A tryptophan on a beta strand, with small and nonpolar residues nearby and several arginines around them, is the landmark of this binding site. It belongs to a TNase-like domain-containing protein from Caulobacterales.

Target sequence: MTMLAILSAGIIACTAPNVHDGDTLRCGKTSIRLFGVDAPEVRRGKTPAEPLAYDARDLLVSLTRERVGCRVVDQDRYGRQVARCWSSASPDLNAAMIRSGLATEWRAYSKGAYTEAQAEAKAAGRGAWAPGAAPRKAR

The starting design is a 76-residue minibinder: MSRPPTRRERRQIAEILKALTEAFFSTDDEEAKIVIGAIMLISDLEEIVRAARELLREFDFPPRARRRLERELRKA

The two are predicted to dock like this:
């Protein structure tokens, strides 16, 4: 049972997060997706990983070595808690992933909440914004 | 509709949010965690400062976490 039984947009306090990819982590049985963050997909069976997928995952691992707190803002149809998250390493994990250039903003969903972070990554030529990097389609 | 924060305000917000993160992990009070989580979503410096000051009036925190947050709020 998670703290979600208290509120529809509850708080998650996670002491042992497990990172799946650059926009998804688990806390016990609870799957958490970072609100507005679109990271490249890791390997899925016979489908190879997208470029930068493991770089993005490694960054999120480094930012979540300790405890993670999340404010749930939605639940998707797959049972994931869609959340804005923080840790001792970063007060805004969602923005940090986008600012790195290793993930991009899902603007249709987040309505530009991370416009500044993404502009910073683009201006600095980070990750997906590097010259010659294969473009990712915005969702 | 509020205007976007200045570069200086963004730096001040970042430091306040770091102090709030420490406070979040310093407490077992579920209500305090809920309030901190709501503040973490605010983008306006004045609103963050007001909410964080109310947080400090309503809830107890260990001295290190309280003093760090108070210090950042005085700068704003």
């Amino acid at each position: 049972m998670t703290m979600l039984a208290i509120l529809s947009a509850g708080i998650i306090a996670c002491t042992a997060p497990n990172v799946h990819d650059g926009d998804t982590l688990r806390c016990g049985k609870t799957s958490i997706r970072l609100f507005g963050v679109d990271a490249p997909e890791v390997r899925r069976g016979k489908t190879p990983a997208e470029p930068l997928a493991y770089d993005a995952r490694d960054l999120l691992v480094s930012l979540t070595r300790e405890r993670v707190g999340c404010r749930v803002v939605d639940q998707d149809r797959y049972g994931r808690q869609v959340a804005r998250c923080w840790s001792s390493a970063s007060p805004d994990l969602n923005a940090a992933m986008i600012r790195s250039g290793l993930a991009t903003e899902w603007r249709a969903y987040s309505k530009g909440a991370y416009t500044e972070a993404q502009a910073e990554a683009k201006a600095a030529g980070r990750g997906a914004w590097a010259p010659g990097a294969a473009p990712r389609k915005a969702r | 509709m509020s205007r976007p924060p200045t570069r200086r305000e963004r730096r001040q917000i970042a430091e306040i949010l770091k102090a709030l993160t420490e406070a979040f992990f310093s407490t077992d009070d579920e209500e305090a965690k809920i309030v901190i989580g709501a503040i973490m979503l605010i983008s306006d410096l004045e609103e963050i400062v007001r909410a964080a000051r109310e947080l400090l009036r309503e809830f107890d925190f260990p001295p290190r976490a309280r003093r760090r947050l108070e210090r950042e709020l005085r700068k704003a």

Two binder helices face that tryptophan, Trp86. The first carries Leu17, Thr21, Phe24 and Phe25, and the second carries Ile34, Met40 and Leu41. Each mutant is built on the current lead, initially the starting design, and compared with it. Every structure, gain, loss and tie here is computed rather than measured.

Suppose we swap in p.Phe25Tyr. Would that be an upgrade for binding?

Result: No, a large predicted downgrade. Phe25 rests against the target's Arg67, Val68 and Trp86, with a backbone hydrogen bond to Arg67. Tyrosine adds only a hydroxyl, yet the mutant has no reliable placement on the target. Perhaps that polar group finds neither room nor a partner.

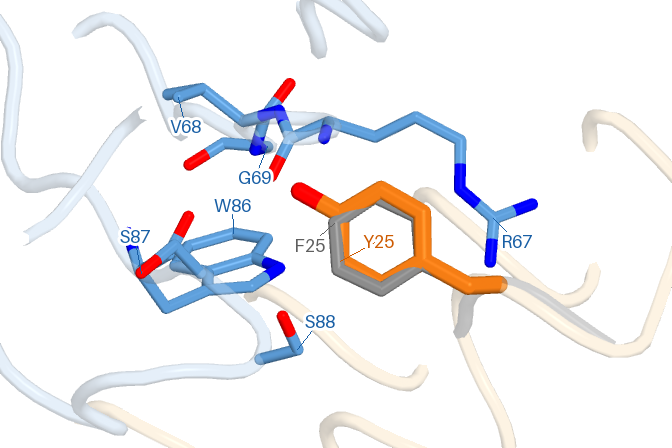
p.Phe25Tyr overlaid on the lead's pose, with the old side chain gray, the new one orange and target residues, including Arg67, Val68 and Trp86, blue. These views use one predicted model apiece and draw its polar contacts as dashes; the discussion ignores those that don't recur across predictions.

What would p.Gly37His + p.Leu41Lys do to complex formation?

Result: It is predicted to be strongly disfavoured. On helix 2, Gly37 grazes the target's Ile11, Arg71 and Trp86, while Leu41 lies against Arg71 and Arg84. No convincing complex remains. Histidine may crowd the interface and lysine may repel the arginines, but their effects cannot be separated.

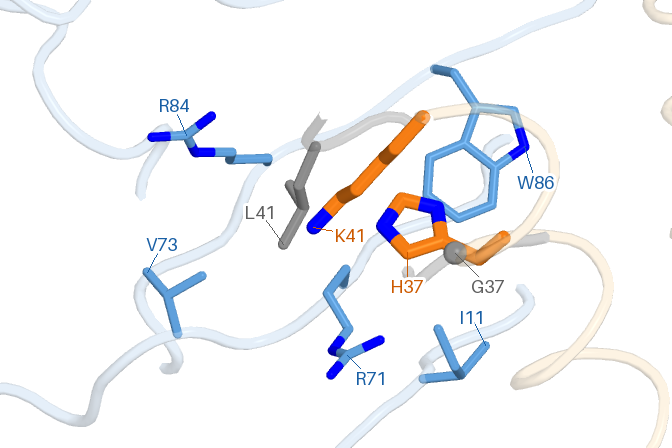
p.Gly37His + p.Leu41Lys beside target Ile11, Arg71, Arg84 and Trp86.

Does p.Phe24Tyr make the binder less effective?

Result: Yes, far less effective in the prediction. Phe24 sits among the target's Ile11, Ala13, Gly69 and Trp86, and the tyrosine version finds no dependable fit. This largely nonpolar patch probably offers little compensation for stripping water from a hydroxyl.

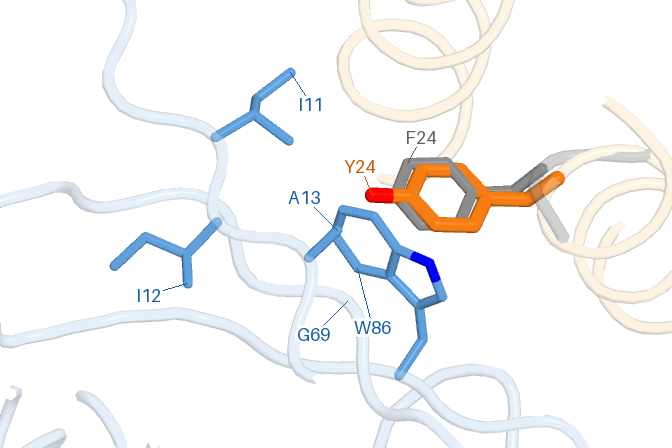
p.Phe24Tyr among target Ile11, Ala13, Gly69 and Trp86.

Does p.Met40Arg outperform the current lead at binding?

Result: No, it is predicted to underperform badly. Met40 spans the target's Trp86 and Pro91, whereas with arginine the binder's position becomes uncertain. Burying a charge where a flexible, greasy chain used to lie is a likely cost.

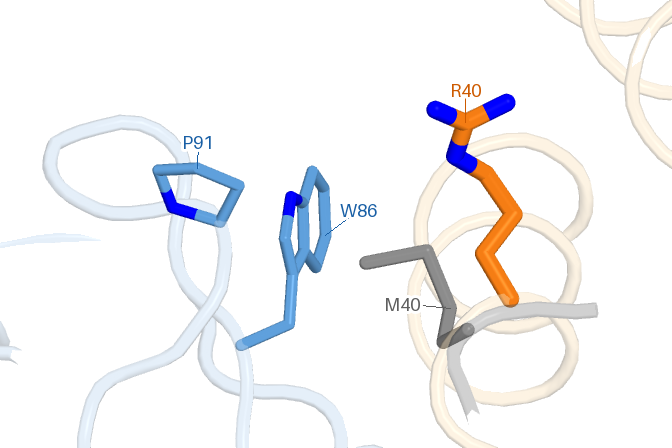
p.Met40Arg next to target Trp86 and Pro91.

Would swapping in p.Leu17Met be an upgrade?

Result: No, a downgrade in predicted binding. Methionine keeps leucine's contact with the target's Pro91, but the binder's Met40 loses its own contact with that proline. The longer side chain may disturb the packing nearby.

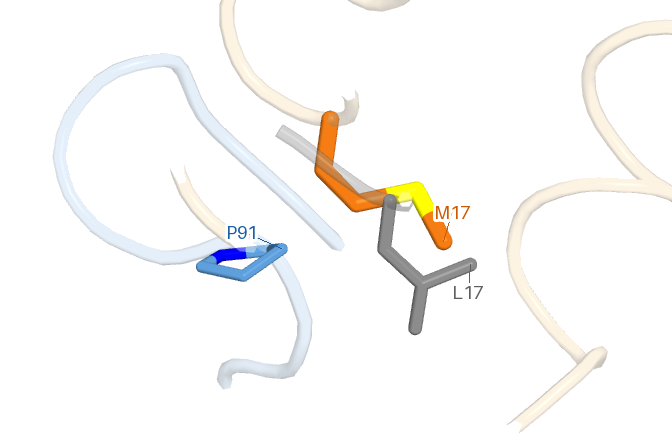
p.Leu17Met beside target Pro91.

How would p.Gly37Val affect complex formation?

Result: The prediction strongly disfavours it. Glycine only brushes the target's Ile11, Arg71 and Trp86, yet valine leaves no credible docking arrangement. Having no side chain here may be what lets helix 2 approach the target, so a light contact need not mean spare room.

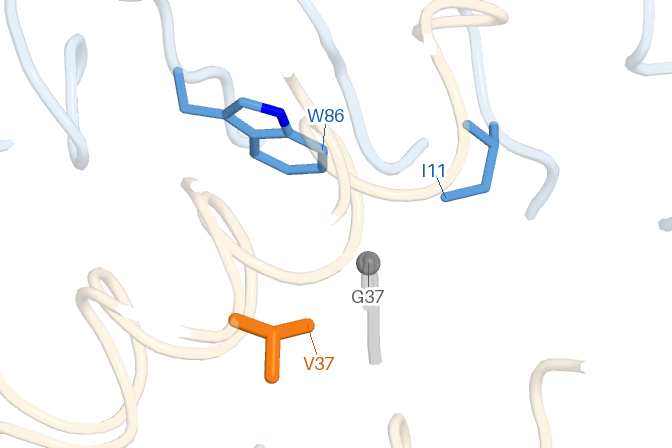
p.Gly37Val overlaid on the lead's pose, near target Ile11 and Trp86.

Does p.Leu17Glu + p.Leu41Ile render the binder less effective?

Result: Yes, predicted binding is much poorer. The leucines meet the target's Pro91 and its Arg71 and Arg84, respectively, and the mutant cannot be placed with confidence. A charge beside the proline could be responsible, as could isoleucine's branching close to the helix backbone.

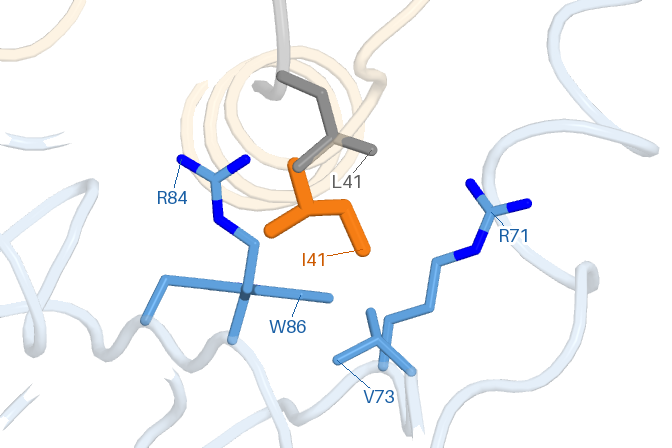
The p.Leu41Ile mutation with target Arg71, Val73, Arg84 and Trp86.

Can p.Phe24Trp + p.Lys33Ala outperform the current lead?

Result: No, its computed binding falls far behind. Phe24 occupies the patch beside target Trp86, while Lys33 on helix 2 just reaches target Ile11. No trustworthy complex emerges after the change. An oversized ring is a plausible cause, though the loss of lysine may contribute.

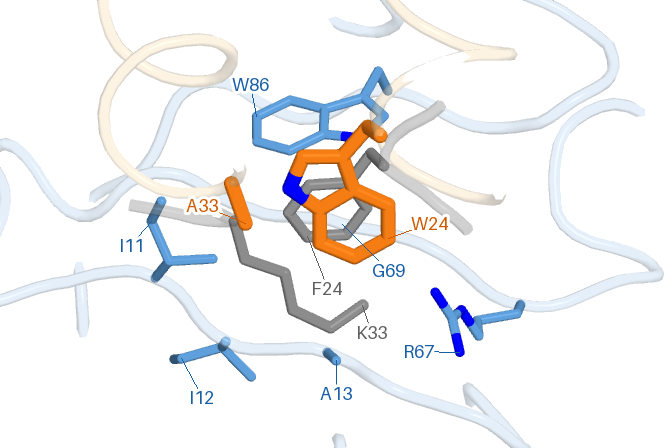
p.Phe24Trp + p.Lys33Ala near target Ile11, Ala13, Gly69 and Trp86.

Suppose we try p.Thr21Asp + p.Phe24Trp. Is that an upgrade?

Result: No, a steep downgrade in modelled binding. Thr21 normally lies against the target's Trp86 and Ser87, with Phe24 also on Trp86. The pair brings both charge and bulk to that surface, and either could explain why the binder has no clear position.

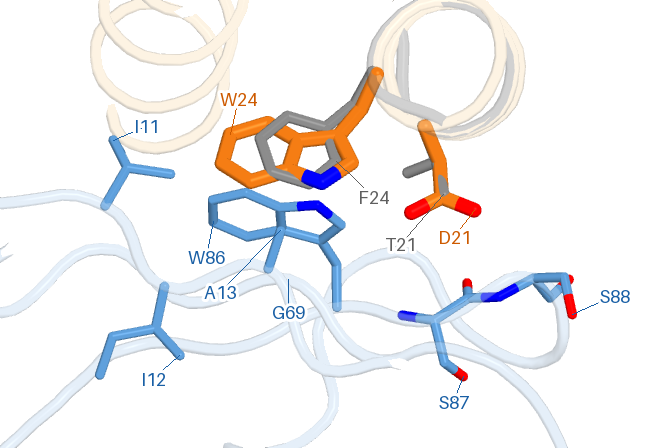
p.Thr21Asp + p.Phe24Trp overlaid on the lead's pose, with target Ile11, Trp86 and Ser87.

What do you expect p.Thr21Trp to do to complex formation?

Result: It is predicted to become much less favourable. Compact threonine fits against the target's Trp86 and Ser87, but tryptophan yields no reliable complex. Its double ring probably needs more space than this position allows.

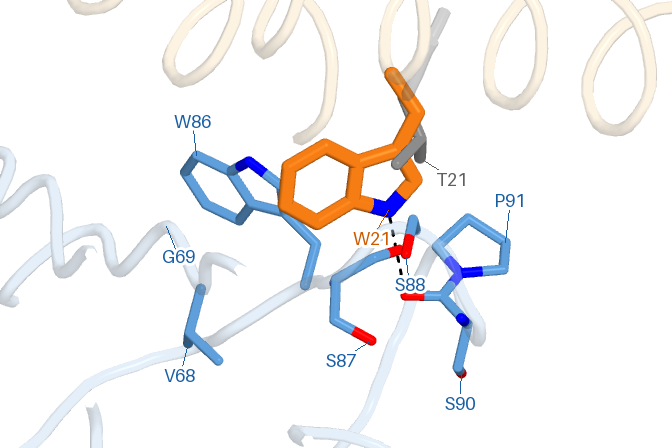
p.Thr21Trp beside target Trp86, Ser87, Ser88 and Pro91.

Is the binder less effective with p.Leu17Val + p.Lys33Leu?

Result: Yes, by a wide predicted margin. Leu17's contact with target Pro91 and Lys33's faint touch on target Ile11 give way to an uncertain arrangement. Valine is shorter than leucine and less comfortable in a helix, but neither mutation is tested alone.

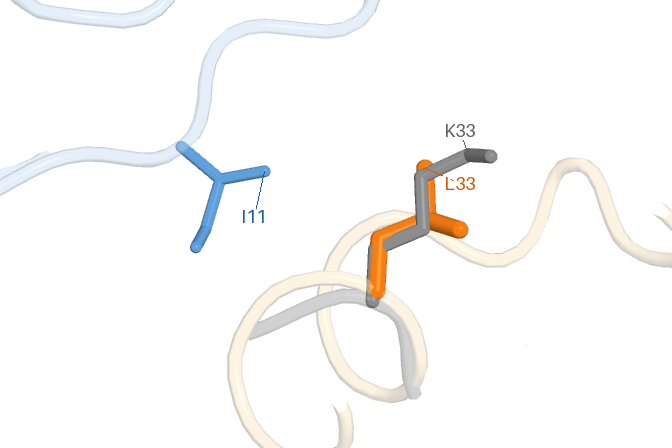
The p.Lys33Leu mutation overlaid on the lead's pose, beside target Ile11.

Does p.Lys33Asn bind better than the current lead?

Result: No, it is expected to underperform. Both side chains only skim the target's Ile11, so the contacts do not explain the loss. Asparagine's weaker preference for helices is one possibility.

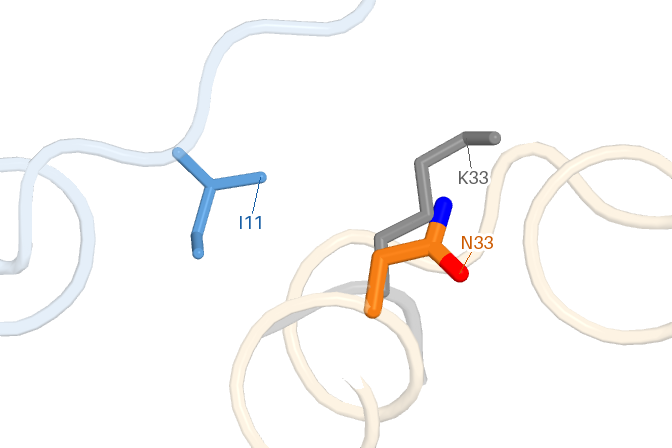
p.Lys33Asn near target Ile11.

Would p.Leu17Phe + p.Phe24Val be an upgrade for binding?

Result: No, a major predicted downgrade. A rigid ring replaces the leucine on target Pro91, while a short branch replaces the ring on target Ile11, Ala13, Gly69 and Trp86. No persuasive fit remains. Underfilling that patch may be to blame, although position 17 could also matter.

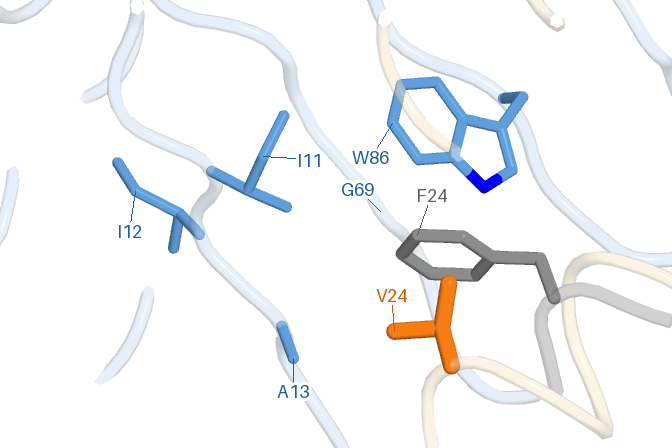
The p.Phe24Val mutation among target Ile11, Ala13, Gly69 and Trp86.

How does complex formation respond to p.Ala14Leu + p.Leu17Lys?

Result: It is predicted to be favoured, and this mutant becomes the current lead. Ala14 on helix 1 hardly reaches the target's Pro91, whereas leucine packs against it. Lys17 retains the Pro91 contact, presumably through its hydrocarbon stem. Extra nonpolar coverage of the proline is a reasonable explanation, but the credit belongs to the pair.

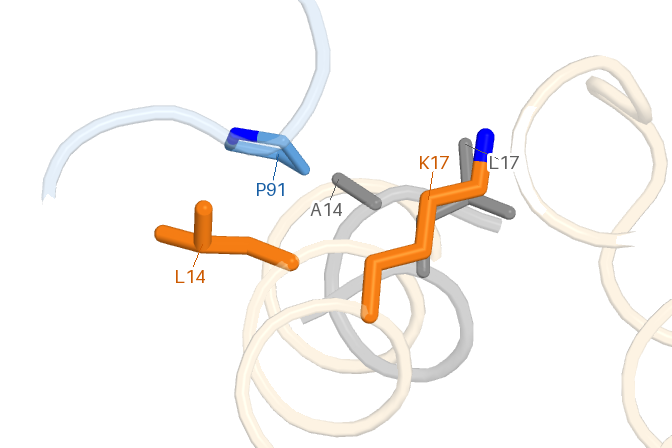
p.Ala14Leu + p.Leu17Lys around target Pro91.

Does adding p.Ala38Glu make the binder less effective?

Result: No, it is predicted to be more effective, and the mutation is kept. Ala38 on helix 2 makes only glancing contact with the target's Arg71. Glutamate forms a salt bridge with that arginine and also leans on target Ile6. These gains appear to outweigh a lost contact between the binder's Ile34 and the target's Ala9.

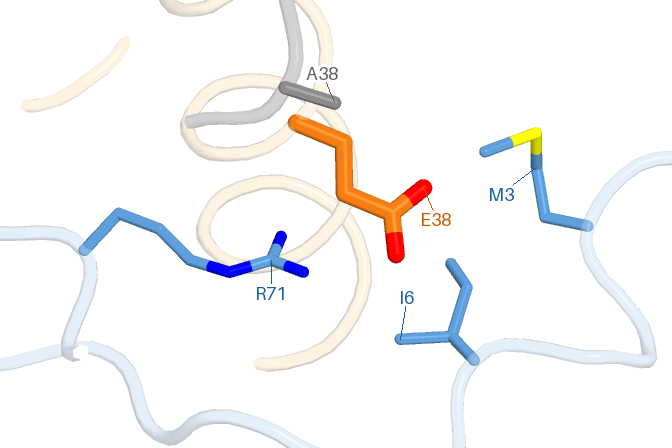
p.Ala38Glu with target Met3, Ile6 and Arg71.

Does p.Met40Phe outperform the current lead?

Result: No, its predicted binding is far worse. Phenylalanine still meets the target's Trp86 and Pro91, but the binder's Ile34 loses its packing against target Ile11. The stiff ring may alter how helix 2 sits, where methionine can bend to fit.

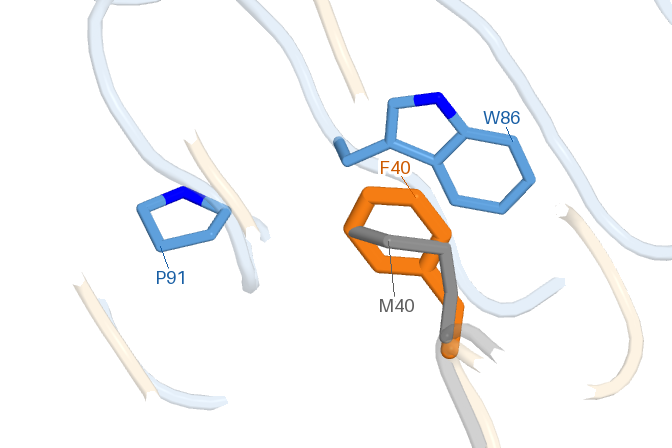
p.Met40Phe beside target Trp86 and Pro91.

Suppose p.Ile34Met goes in. Is that an upgrade?

Result: No, predicted binding is more of a wash, so isoleucine stays. In the current lead, Ile34 touches the target's Ile6 and Ile11. Methionine keeps only Ile11, and the binder shifts on the target. The contacts alone do not explain why this comes out even.

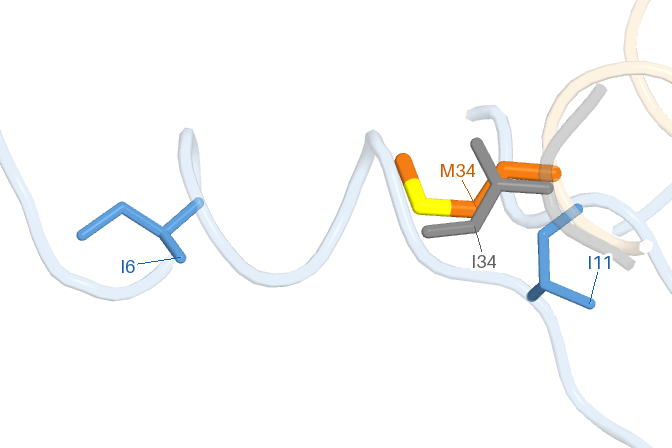
p.Ile34Met near target Ile6 and Ile11.

What is your prediction for complex formation with p.Thr21Val?

Result: It is computed to be favoured, and valine joins the current lead. It preserves threonine's contacts with the target's Trp86 and Ser87 and adds Pro91. Trading a hydroxyl for a methyl probably suits these ring surfaces while avoiding the bulk that tryptophan brings.

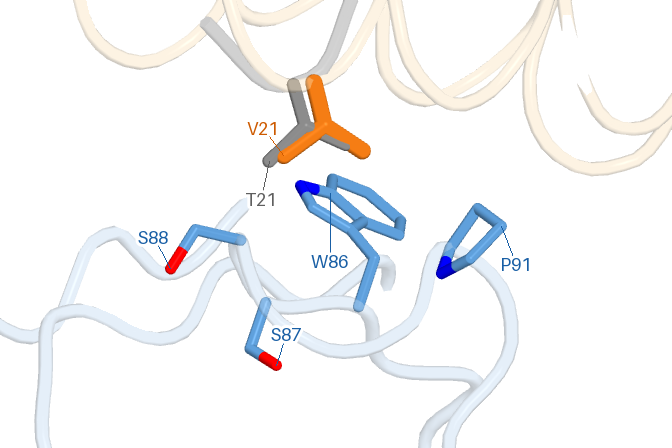
p.Thr21Val with target Trp86, Ser87 and Pro91.

Does p.Phe24Tyr + p.Phe25Glu leave the binder less effective?

Result: Yes, predicted binding drops sharply, and the current lead stands. Both phenylalanines press against target Trp86 and its neighbours, and without them the binder has no well-defined placement. Tyrosine at 24 is already damaging alone in the starting design, and glutamate at 25 may compound that by removing nonpolar packing, even with target Arg67 close by.

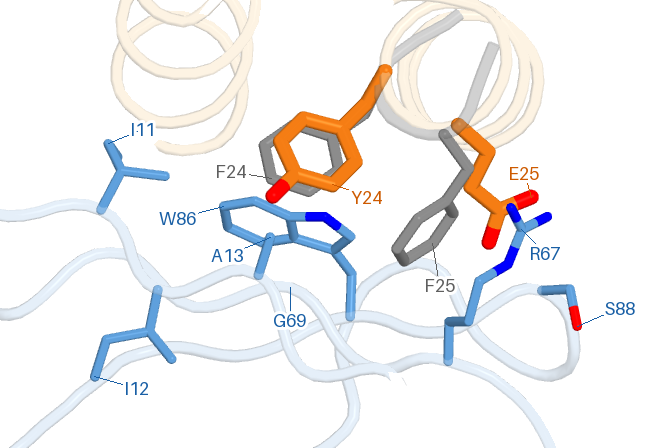
p.Phe24Tyr + p.Phe25Glu overlaid on the lead's pose, near target Ile11, Arg67 and Trp86.

The best design overall carries p.Ala14Leu + p.Leu17Lys + p.Thr21Val + p.Ala38Glu. It is predicted to bind far better than the start, with a confidently modelled interface.

Final sequence: MSRPPTRRERRQILEIKKALVEAFFSTDDEEAKIVIGEIMLISDLEEIVRAARELLREFDFPPRARRRLERELRKA

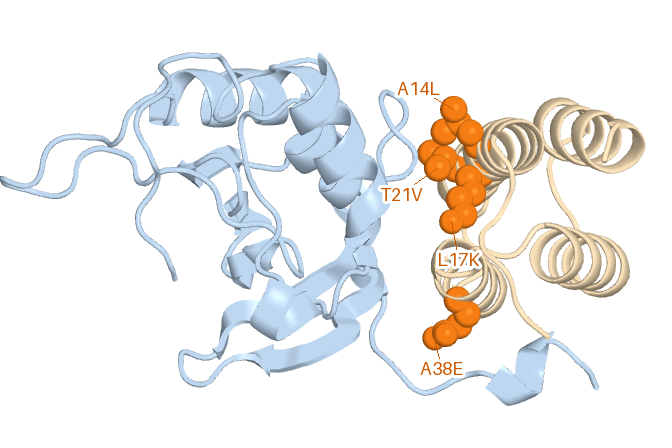
The whole final complex, with the target pale blue, the binder pale orange and side chains that differ from the start as orange spheres.

So what does this target want? The predictions favour closely sized, nonpolar side chains around its Trp86: phenylalanines at binder positions 24 and 25, a compact valine at 21 and a flexible methionine at 40. They also favour covering the target's Pro91, which the binder's Leu14, Lys17, Lys18, Val21 and Met40 all touch.

Along helix 2, the favoured design keeps glycine at 37, Leu41 against target Arg71 and Arg84, and a nonpolar residue at 34 against target Ile11. Glutamate is preferred to alanine at 38, although the final model retains only its packing on target Ile6, without the Arg71 salt bridge. On helix 1, Arg10 pairs with target Glu116, a contact no mutant tests.

The predictions argue against hydroxyls on either phenylalanine, bulk at 21 or 37, arginine or a rigid ring at 40, methionine at 17 and asparagine at 33. Near the target's tryptophan, they favour matching the available shape, since even one extra oxygen can be costly.